Student: How does a small protein grip a site where greasy leucines, a valine and prolines lie among charged side chains and an exposed loop? That is the problem posed by this putative transcriptional regulator from Acidilobus.

The target sequence: MLAMAEDEWVKSKLQEVLEKISSEDKRITPQRVLLTKLILSKVKEHASLKELFDAAQEELPRVGISTVYNTIKMLESMGIVDTFIVNDKLRIDQPIPHINVYCLDSDKIFDVDGDVASTVMDSLKSKGLNVKKIVVEAYCSGEKKEDRGPGDSISNLI

The starting minibinder: MRDALEQDIKFAEVILTDGYKIPLPGFAWDSEEQRKIFENFPVITPEGLRQIKAEAERRLAAL

Backbone model:
Amino acid sequence: MLAMAEDEWVKSKLQEVLEKISSEDKRITPQRVLLTKLILSKVKEHASLKELFDAAQEELPRVGISTVYNTIKMLESMGIVDTFIVNDKLRIDQPIPHINVYCLDSDKIFDVDGDVASTVMDSLKSKGLNVKKIVVEAYCSGEKKEDRGPGDSISNLI
Amino acid sequence: MRDALEQDIKFAEVILTDGYKIPLPGFAWDSEEQRKIFENFPVITPEGLRQIKAEAERRLAAL
């Protein structure tokens, strides 16, 4: 179910890129199309530049890291992806306002959704902020969750 | 060589499977032979992609 929804998002966004390339008199090659699809498939994982380059090398061995970087920047300029830096790594993300949690103990990233995310976003909007992105650095393993005492509604780490 | 042929196969498979519509303005082919397959069409055609895939598969098998 989620994989099918993510596949449809990738398909829709790649088609959008292809149409924007044509309408803006830009140029694209078969290699850049394949690379774009790979990058889009890793947006939900918040892949780093290095992770994208490593993945690209497996399918497109002649791709250089500068080509990966420039493709990410092209997608960002089109509003197809966003980027952010956490722990000195450039990562990709969806271009919508939301909350990312970076786990200091595992180097993993996940998104916060539901009532918690809505409450935080609404509170910041009430202060007059048009929030683009929130990144939370946290310990996600429980080793640093000393406040998981009785009666505490511990947030689920997704 | 081998990498380029594998890229051609992957490209054709991706486009055929998902049915992307690729306008030819702004699209740069890797070879003149490939460009000529599509020169009289406004978009990349499935038939042309099947031709590219089949040729790449034949050339890979000959390596």

Tutor: It has to bury the nonpolar patches without stranding polar groups. Here the binder's first helix lies across target P30, V33 and L34, and the following loop runs past the target's L14 and L18 to pair with the backbone of its I28. All the structures and binding outcomes we discuss are computed, not measured. The starting design is our reference until a mutant improves on it.

Student: What happens with D3->N, Q7->D and P23->M in the binder?

Tutor: That mutant is predicted to bind far worse. In the reference, D3 rests on target P61 and R62, Q7 on target Q31, and P23 on target S22. The mutant has no reliable placement, so blame cannot be assigned.

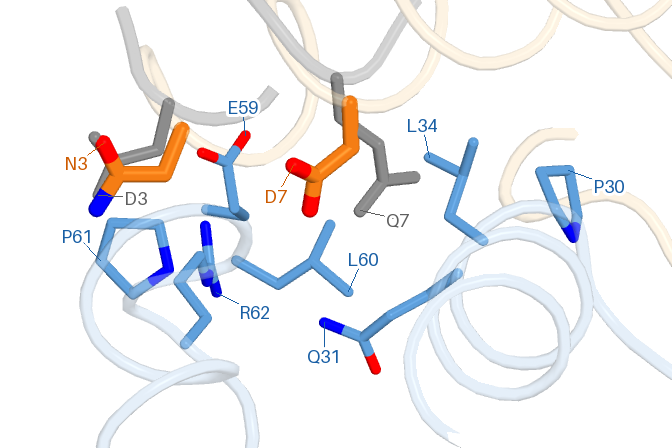
Q7->D and D3->N near target Q31, P61 and R62, with old side chains gray, new ones orange and target residues blue. These views use one predicted model apiece and draw its polar contacts as dashes; the description keeps to bonds found in a majority of the models.

Student: And Y20->Q, F27->L and A28->V?

Tutor: A large predicted loss. Y20 lies against target K11, L14, Q15 and L18, F27 covers target I28 through P30, and A28 hydrogen-bonds to the target's loop. The binder shifts, and none of the replacements keeps a lasting contact. Losing both aromatic rings may remove too much packing surface.

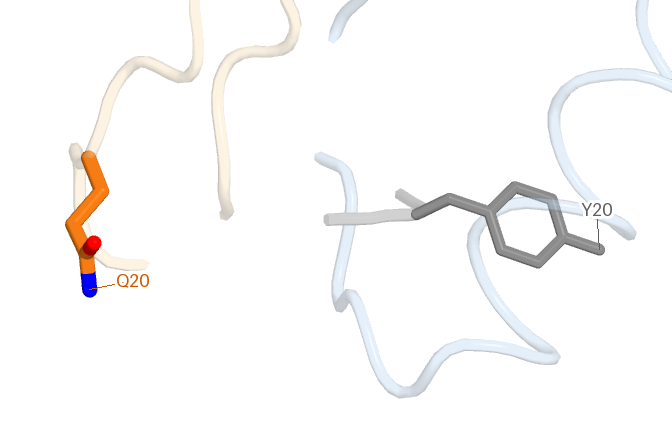
Y20->Q, with the old binder overlaid on the new pose and no target residue nearby.

Student: How about Q7->S with Y20->R?

Tutor: The pair is predicted to weaken binding greatly. The binder sits differently: S7 leaves target Q31 and only grazes target Y139, while R20 finds no stable partner. Arginine may be unwelcome beside the target's leucines and positive K11.

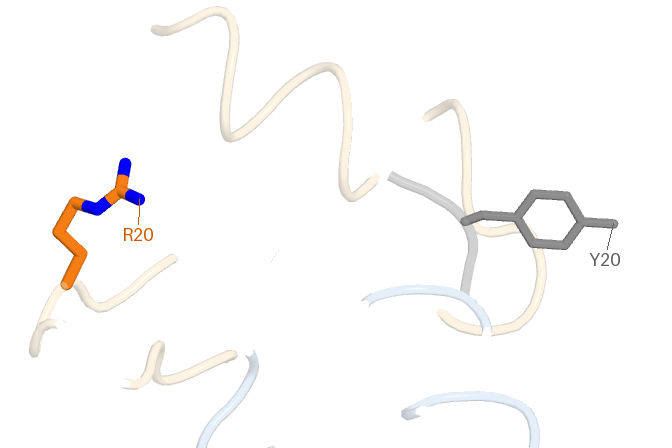
Y20->R, with the old binder overlaid on the new pose, out of range of target residues.

Student: What of F11->L, P23->F and D30->F?

Tutor: By the model, this mutant is far less likely to bind, and its position is uncertain. F11 normally covers target P30, V33 and L34, which leucine might fill less fully. But P23, against target S22, and D30, brushing target P30, change too.

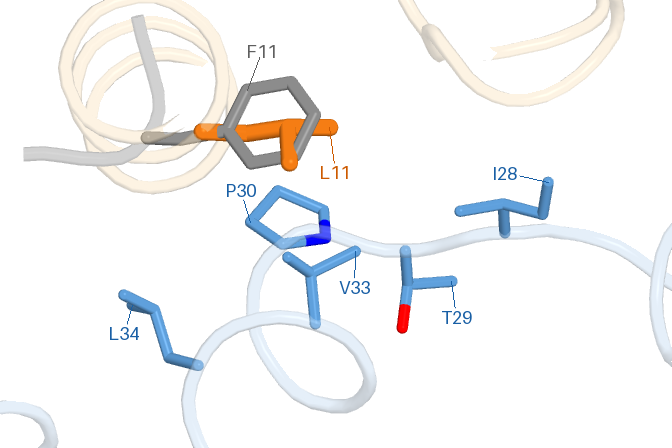
F11->L beside target P30, V33 and L34.

Student: Suppose D3->N comes with F27->S?

Tutor: That is predicted to destabilize the complex severely, leaving no dependable arrangement. Serine cannot supply the broad surface that F27 lays over target I28, T29 and P30, though removing D3's charge beside target R62 could also matter.

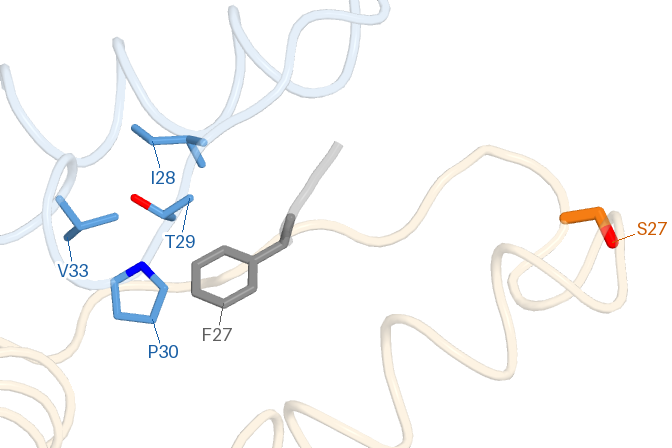
F27->S, overlaid on the earlier pose, near target I28, T29 and P30.

Student: Y20->T and A28->I?

Tutor: Predicted binding is much worse. In the altered pose, T20 loses the tyrosine's hold on the target helix, and position 28 no longer pairs with target I28. Threonine may be too short, or the branched isoleucine may crowd the paired loops.

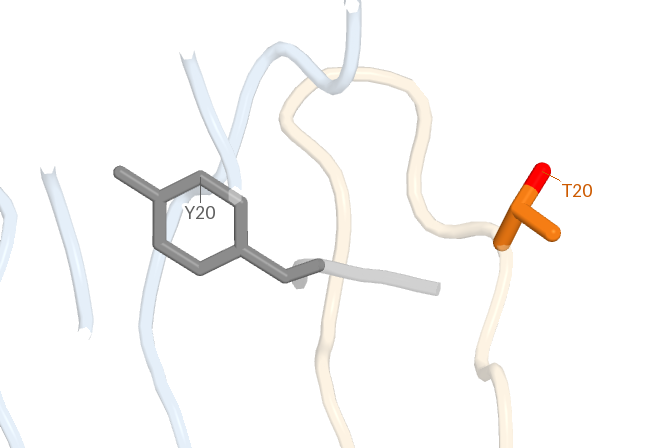
Y20->T, with the old binder overlaid on the new pose and no target residue within range.

Student: What do V14->K and I22->P do?

Tutor: They bring a large predicted loss, with no trustworthy placement. V14 nestles against target L34 and K37, where lysine would put like charges together. I22 touches target L18, and proline there would restrict the loop's backbone. Either could contribute.

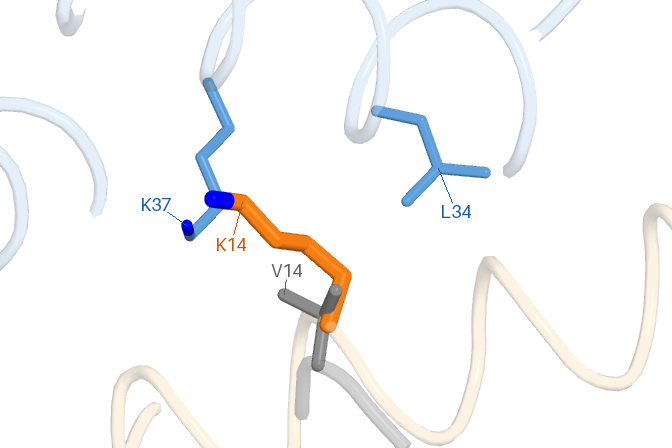
V14->K, overlaid on the earlier pose, beside target L34 and K37.

Student: And Y20->R paired with P25->E?

Tutor: It is predicted to bind worse, though less drastically than the earlier arginine mutant. The binder moves, R20 again fails to replace tyrosine's packing, and E25 loses proline's faint touch on target S22. Both arginine mutants suggest a poor fit at 20, but neither isolates it.

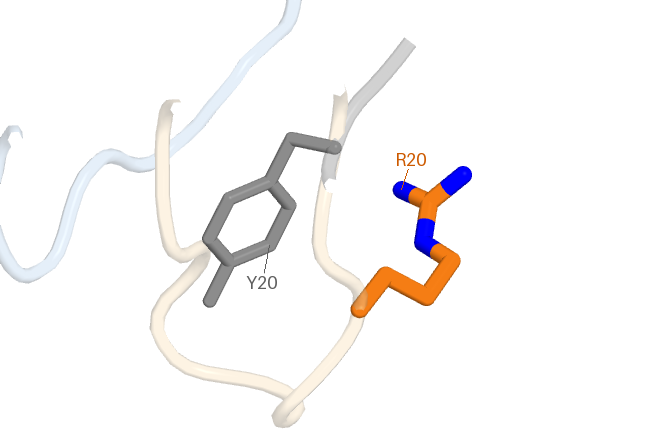
Y20->R from this mutant, with the old binder overlaid on the new pose and no target residue close by.

Student: How do K10->Q, F27->G and D30->N fare?

Tutor: They are predicted to weaken binding sharply, and the model cannot settle on a complex. K10 leans on target L34, presumably through its hydrocarbon stem, and D30 skims target P30. Glycine removes F27's ring and loosens the loop, making it a plausible culprit.

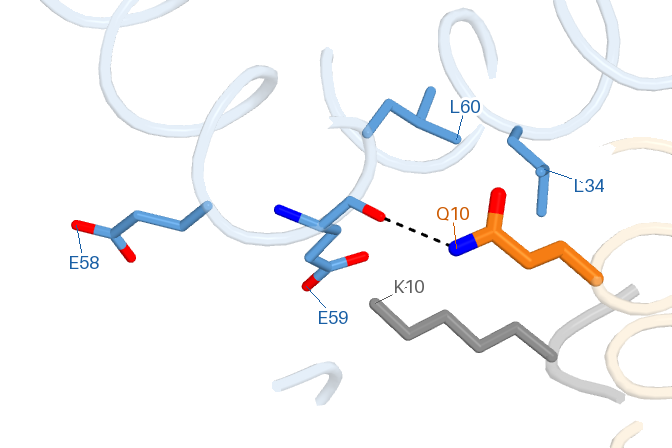
K10->Q near target L34, E58, E59 and L60.

Student: What about V14->E, G26->T and A28->F?

Tutor: This mutant is much less likely to bind, by the model, and has no convincing pose. Glutamate puts charge against target L34. G26 and A28 both form backbone hydrogen bonds with target I28, a close approach that larger side chains might obstruct.

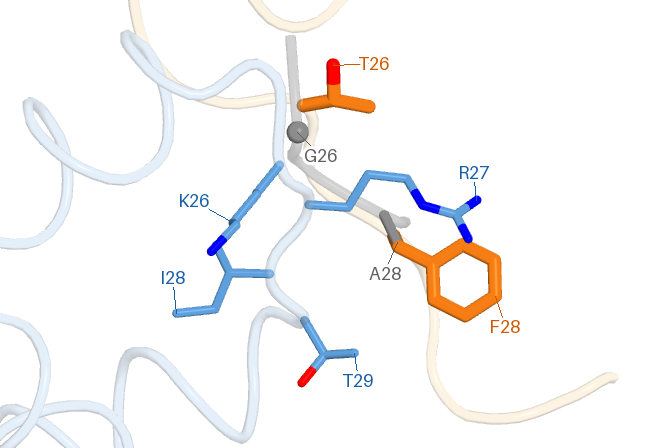
A28->F and G26->T alongside target K26, R27, I28 and T29.

Student: And D3->Y with G26->F?

Tutor: A steep predicted loss, without a reliable structure. Tyrosine replaces the acid beside target P61 and R62, and phenylalanine replaces the glycine paired with target I28. Glycine can adopt backbone angles that other residues resist, which may matter here.

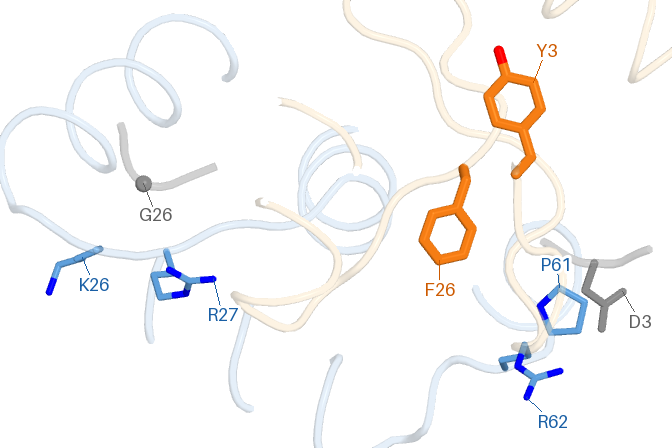
D3->Y and G26->F, overlaid on the earlier pose, near target P61, R62, K26 and R27.

Student: What comes of I15->M and L24->E?

Tutor: They are predicted to stabilize the complex, and this mutant becomes the reference. M15 only brushes target V33, as isoleucine does, and position 24 has no lasting contact either way, so their own contacts don't explain the gain. Elsewhere, Q7 reaches target L60, A28 meets target R27 and D30 hydrogen-bonds to target T29, while I22 leaves target L18.

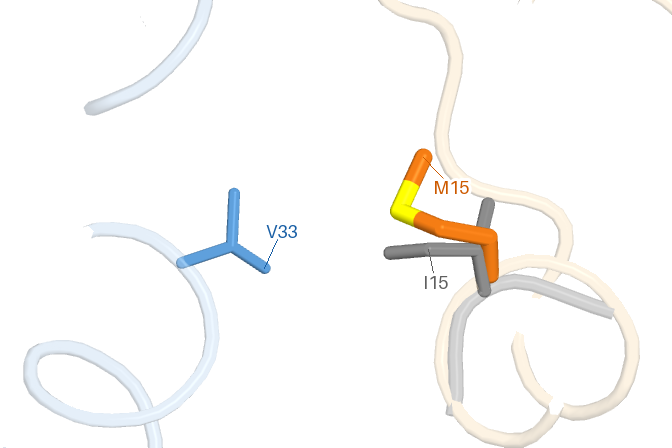
I15->M beside target V33.

Student: On that background, Q7->K, P23->Y and A28->P?

Tutor: The mutant is predicted to bind far worse and cannot be placed with confidence. In the reference, Q7 touches target Q31 and L60, and P23 touches target E19 and S22. Proline lacks a backbone NH, so at 28 it could disrupt the pairing with target I28.

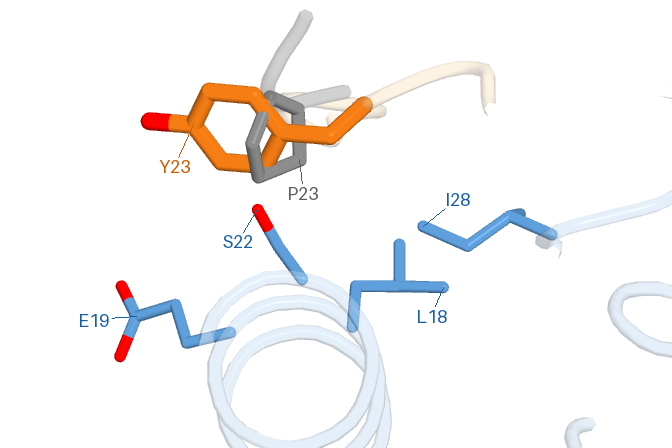
P23->Y near target L18, E19, S22 and I28.

Student: What about Y20->F, K21->I and F27->Y?

Tutor: The predicted loss is large, and no clear pose emerges. The aromatic swaps remove a hydroxyl by target K11 and Q15 and add one near target P30. K21 bonds to target Q15 through its backbone, which isoleucine could in principle do too. The contacts leave the cause open.

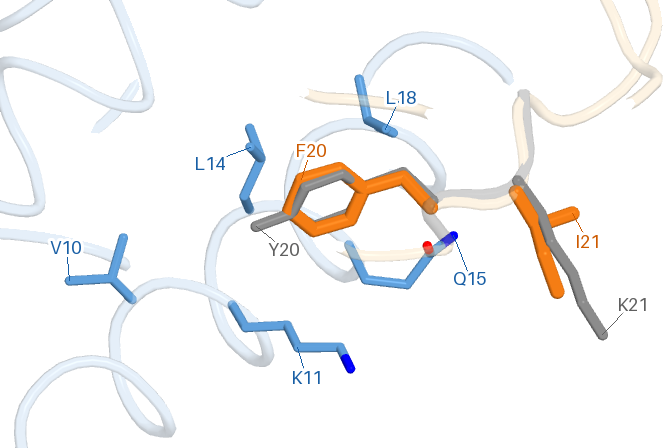
Y20->F and K21->I near target K11, L14, Q15 and L18.

Student: And D3->R, P42->S and I44->N?

Tutor: A predicted gain, so all three carry forward into the new reference. R3 keeps the contact with target P61 and adds hydrogen bonds to the backbone of target Q57 and E58. Arginine's long, positive side chain plausibly suits the carbonyls at that acidic helix end. Positions 42 and 44 have no stable target contact before or after, but could act indirectly. Binder Q34 and F38 now meet target P30 as W29 leaves it, and I22 takes over from F27 on target I28.

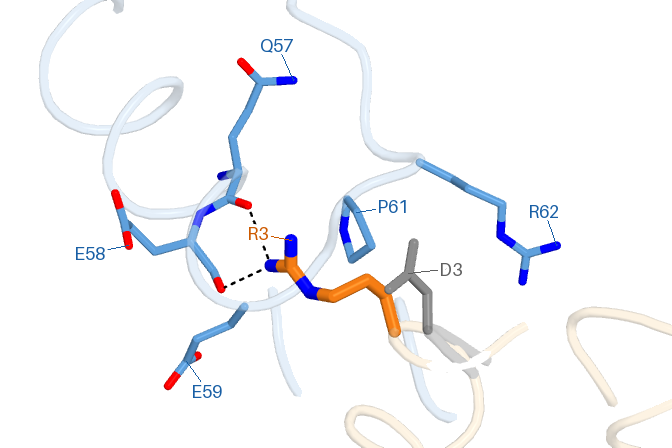
D3->R near target Q57, E58, E59, P61 and R62.

Student: How does Q7->E with D18->E and Y20->F compare?

Tutor: It is predicted to weaken binding. E7 keeps target L60 but loses target Q31 and L34. E18 touches target K11 and K37 without the salt bridge that D18 makes to the latter. F20 stays on target K11 and L14 but leaves Q15, and R3 loses its bond to target Q57. Several small setbacks may add up.

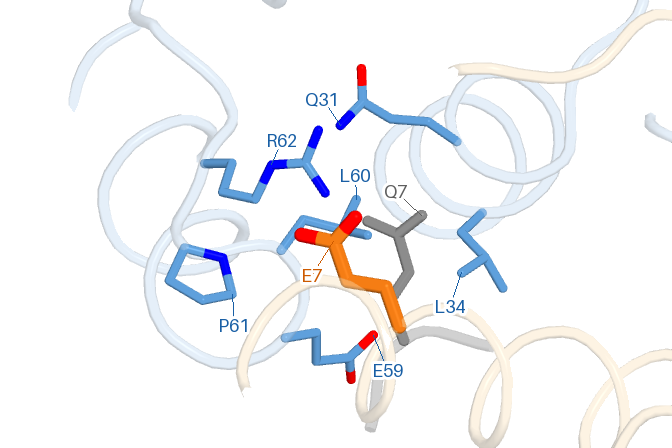
Q7->E among target Q31, L34 and L60.

Student: What about A28->T, W29->M and F38->V?

Tutor: By the model, that mutant is less likely to bind. T28 preserves the pairing with target I28, so alanine is not essential for it. M29 gains target P30, and Y20 and F27 broaden their contacts. However, V38 and binder Q34 no longer reach that proline, and R3 loses its bond to target E58. Those losses may outweigh the additions.

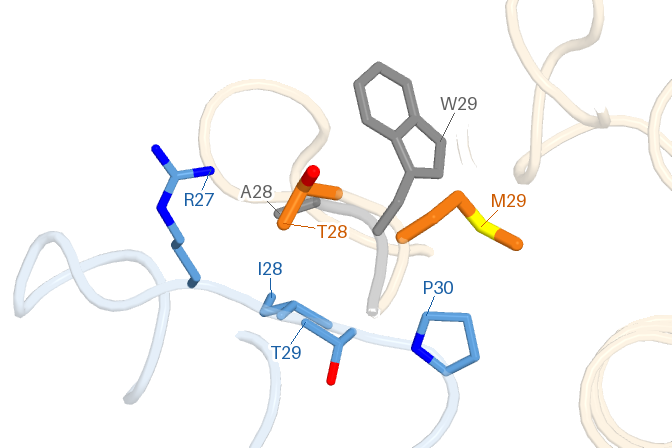
A28->T and W29->M beside target R27, I28, T29 and P30.

Student: And F11->I with V14->I?

Tutor: They are predicted to destabilize the complex greatly. Yet I11 still touches target P30, V33 and L34, and I14 still touches target L34 and K37. W29 regains target P30, but binder Q34 leaves it, and R3 loses its bonds to the target backbone. Perhaps the new shapes seat the helix differently, even with the same neighbors.

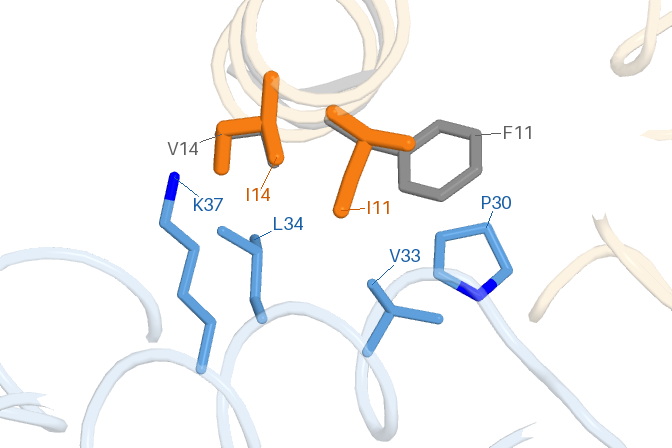
F11->I and V14->I against target P30, V33, L34 and K37.

Student: Which design comes out best overall?

Tutor: The one carrying D3->R, I15->M, L24->E, P42->S and I44->N. It is predicted to bind far better than the start, with a confidently modelled interface.

Its sequence: MRRALEQDIKFAEVMLTDGYKIPEPGFAWDSEEQRKIFENFSVNTPEGLRQIKAEAERRLAAL

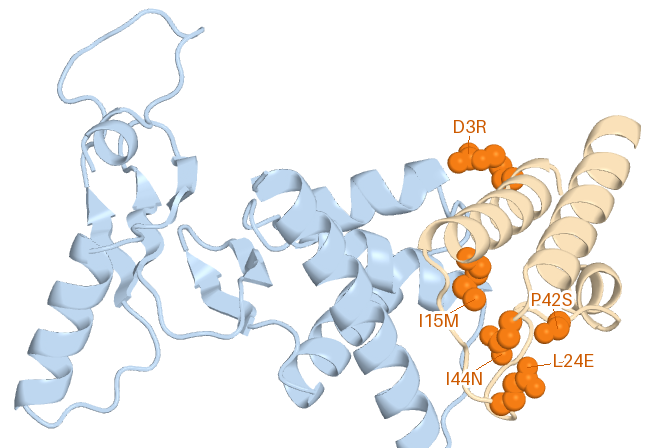
The final complex, with the target pale blue, the binder pale orange and the substituted side chains as orange spheres.

Student: So what does this target want from a binder?

Tutor: The predictions favor a nonpolar center, with binder F11 and V14 over target P30, V33 and L34, and the rings of F27 and F38 on target P30. Around it they favor well-placed polar groups: R3 reaching the target backbone at Q57 and E58, neutral Q7 by target Q31, D18 pairing with target K37, and D30 bonding to target T29. In the binder's loop, they favor tyrosine at 20 against the target helix, and small G26 and A28 for backbone pairing with target I28.

They disfavor shrinking those aromatic residues, putting charge at 14 or 20, and bulk or proline where the loops pair. Since every mutant combines substitutions, these preferences are inferences, and none is established for a position alone.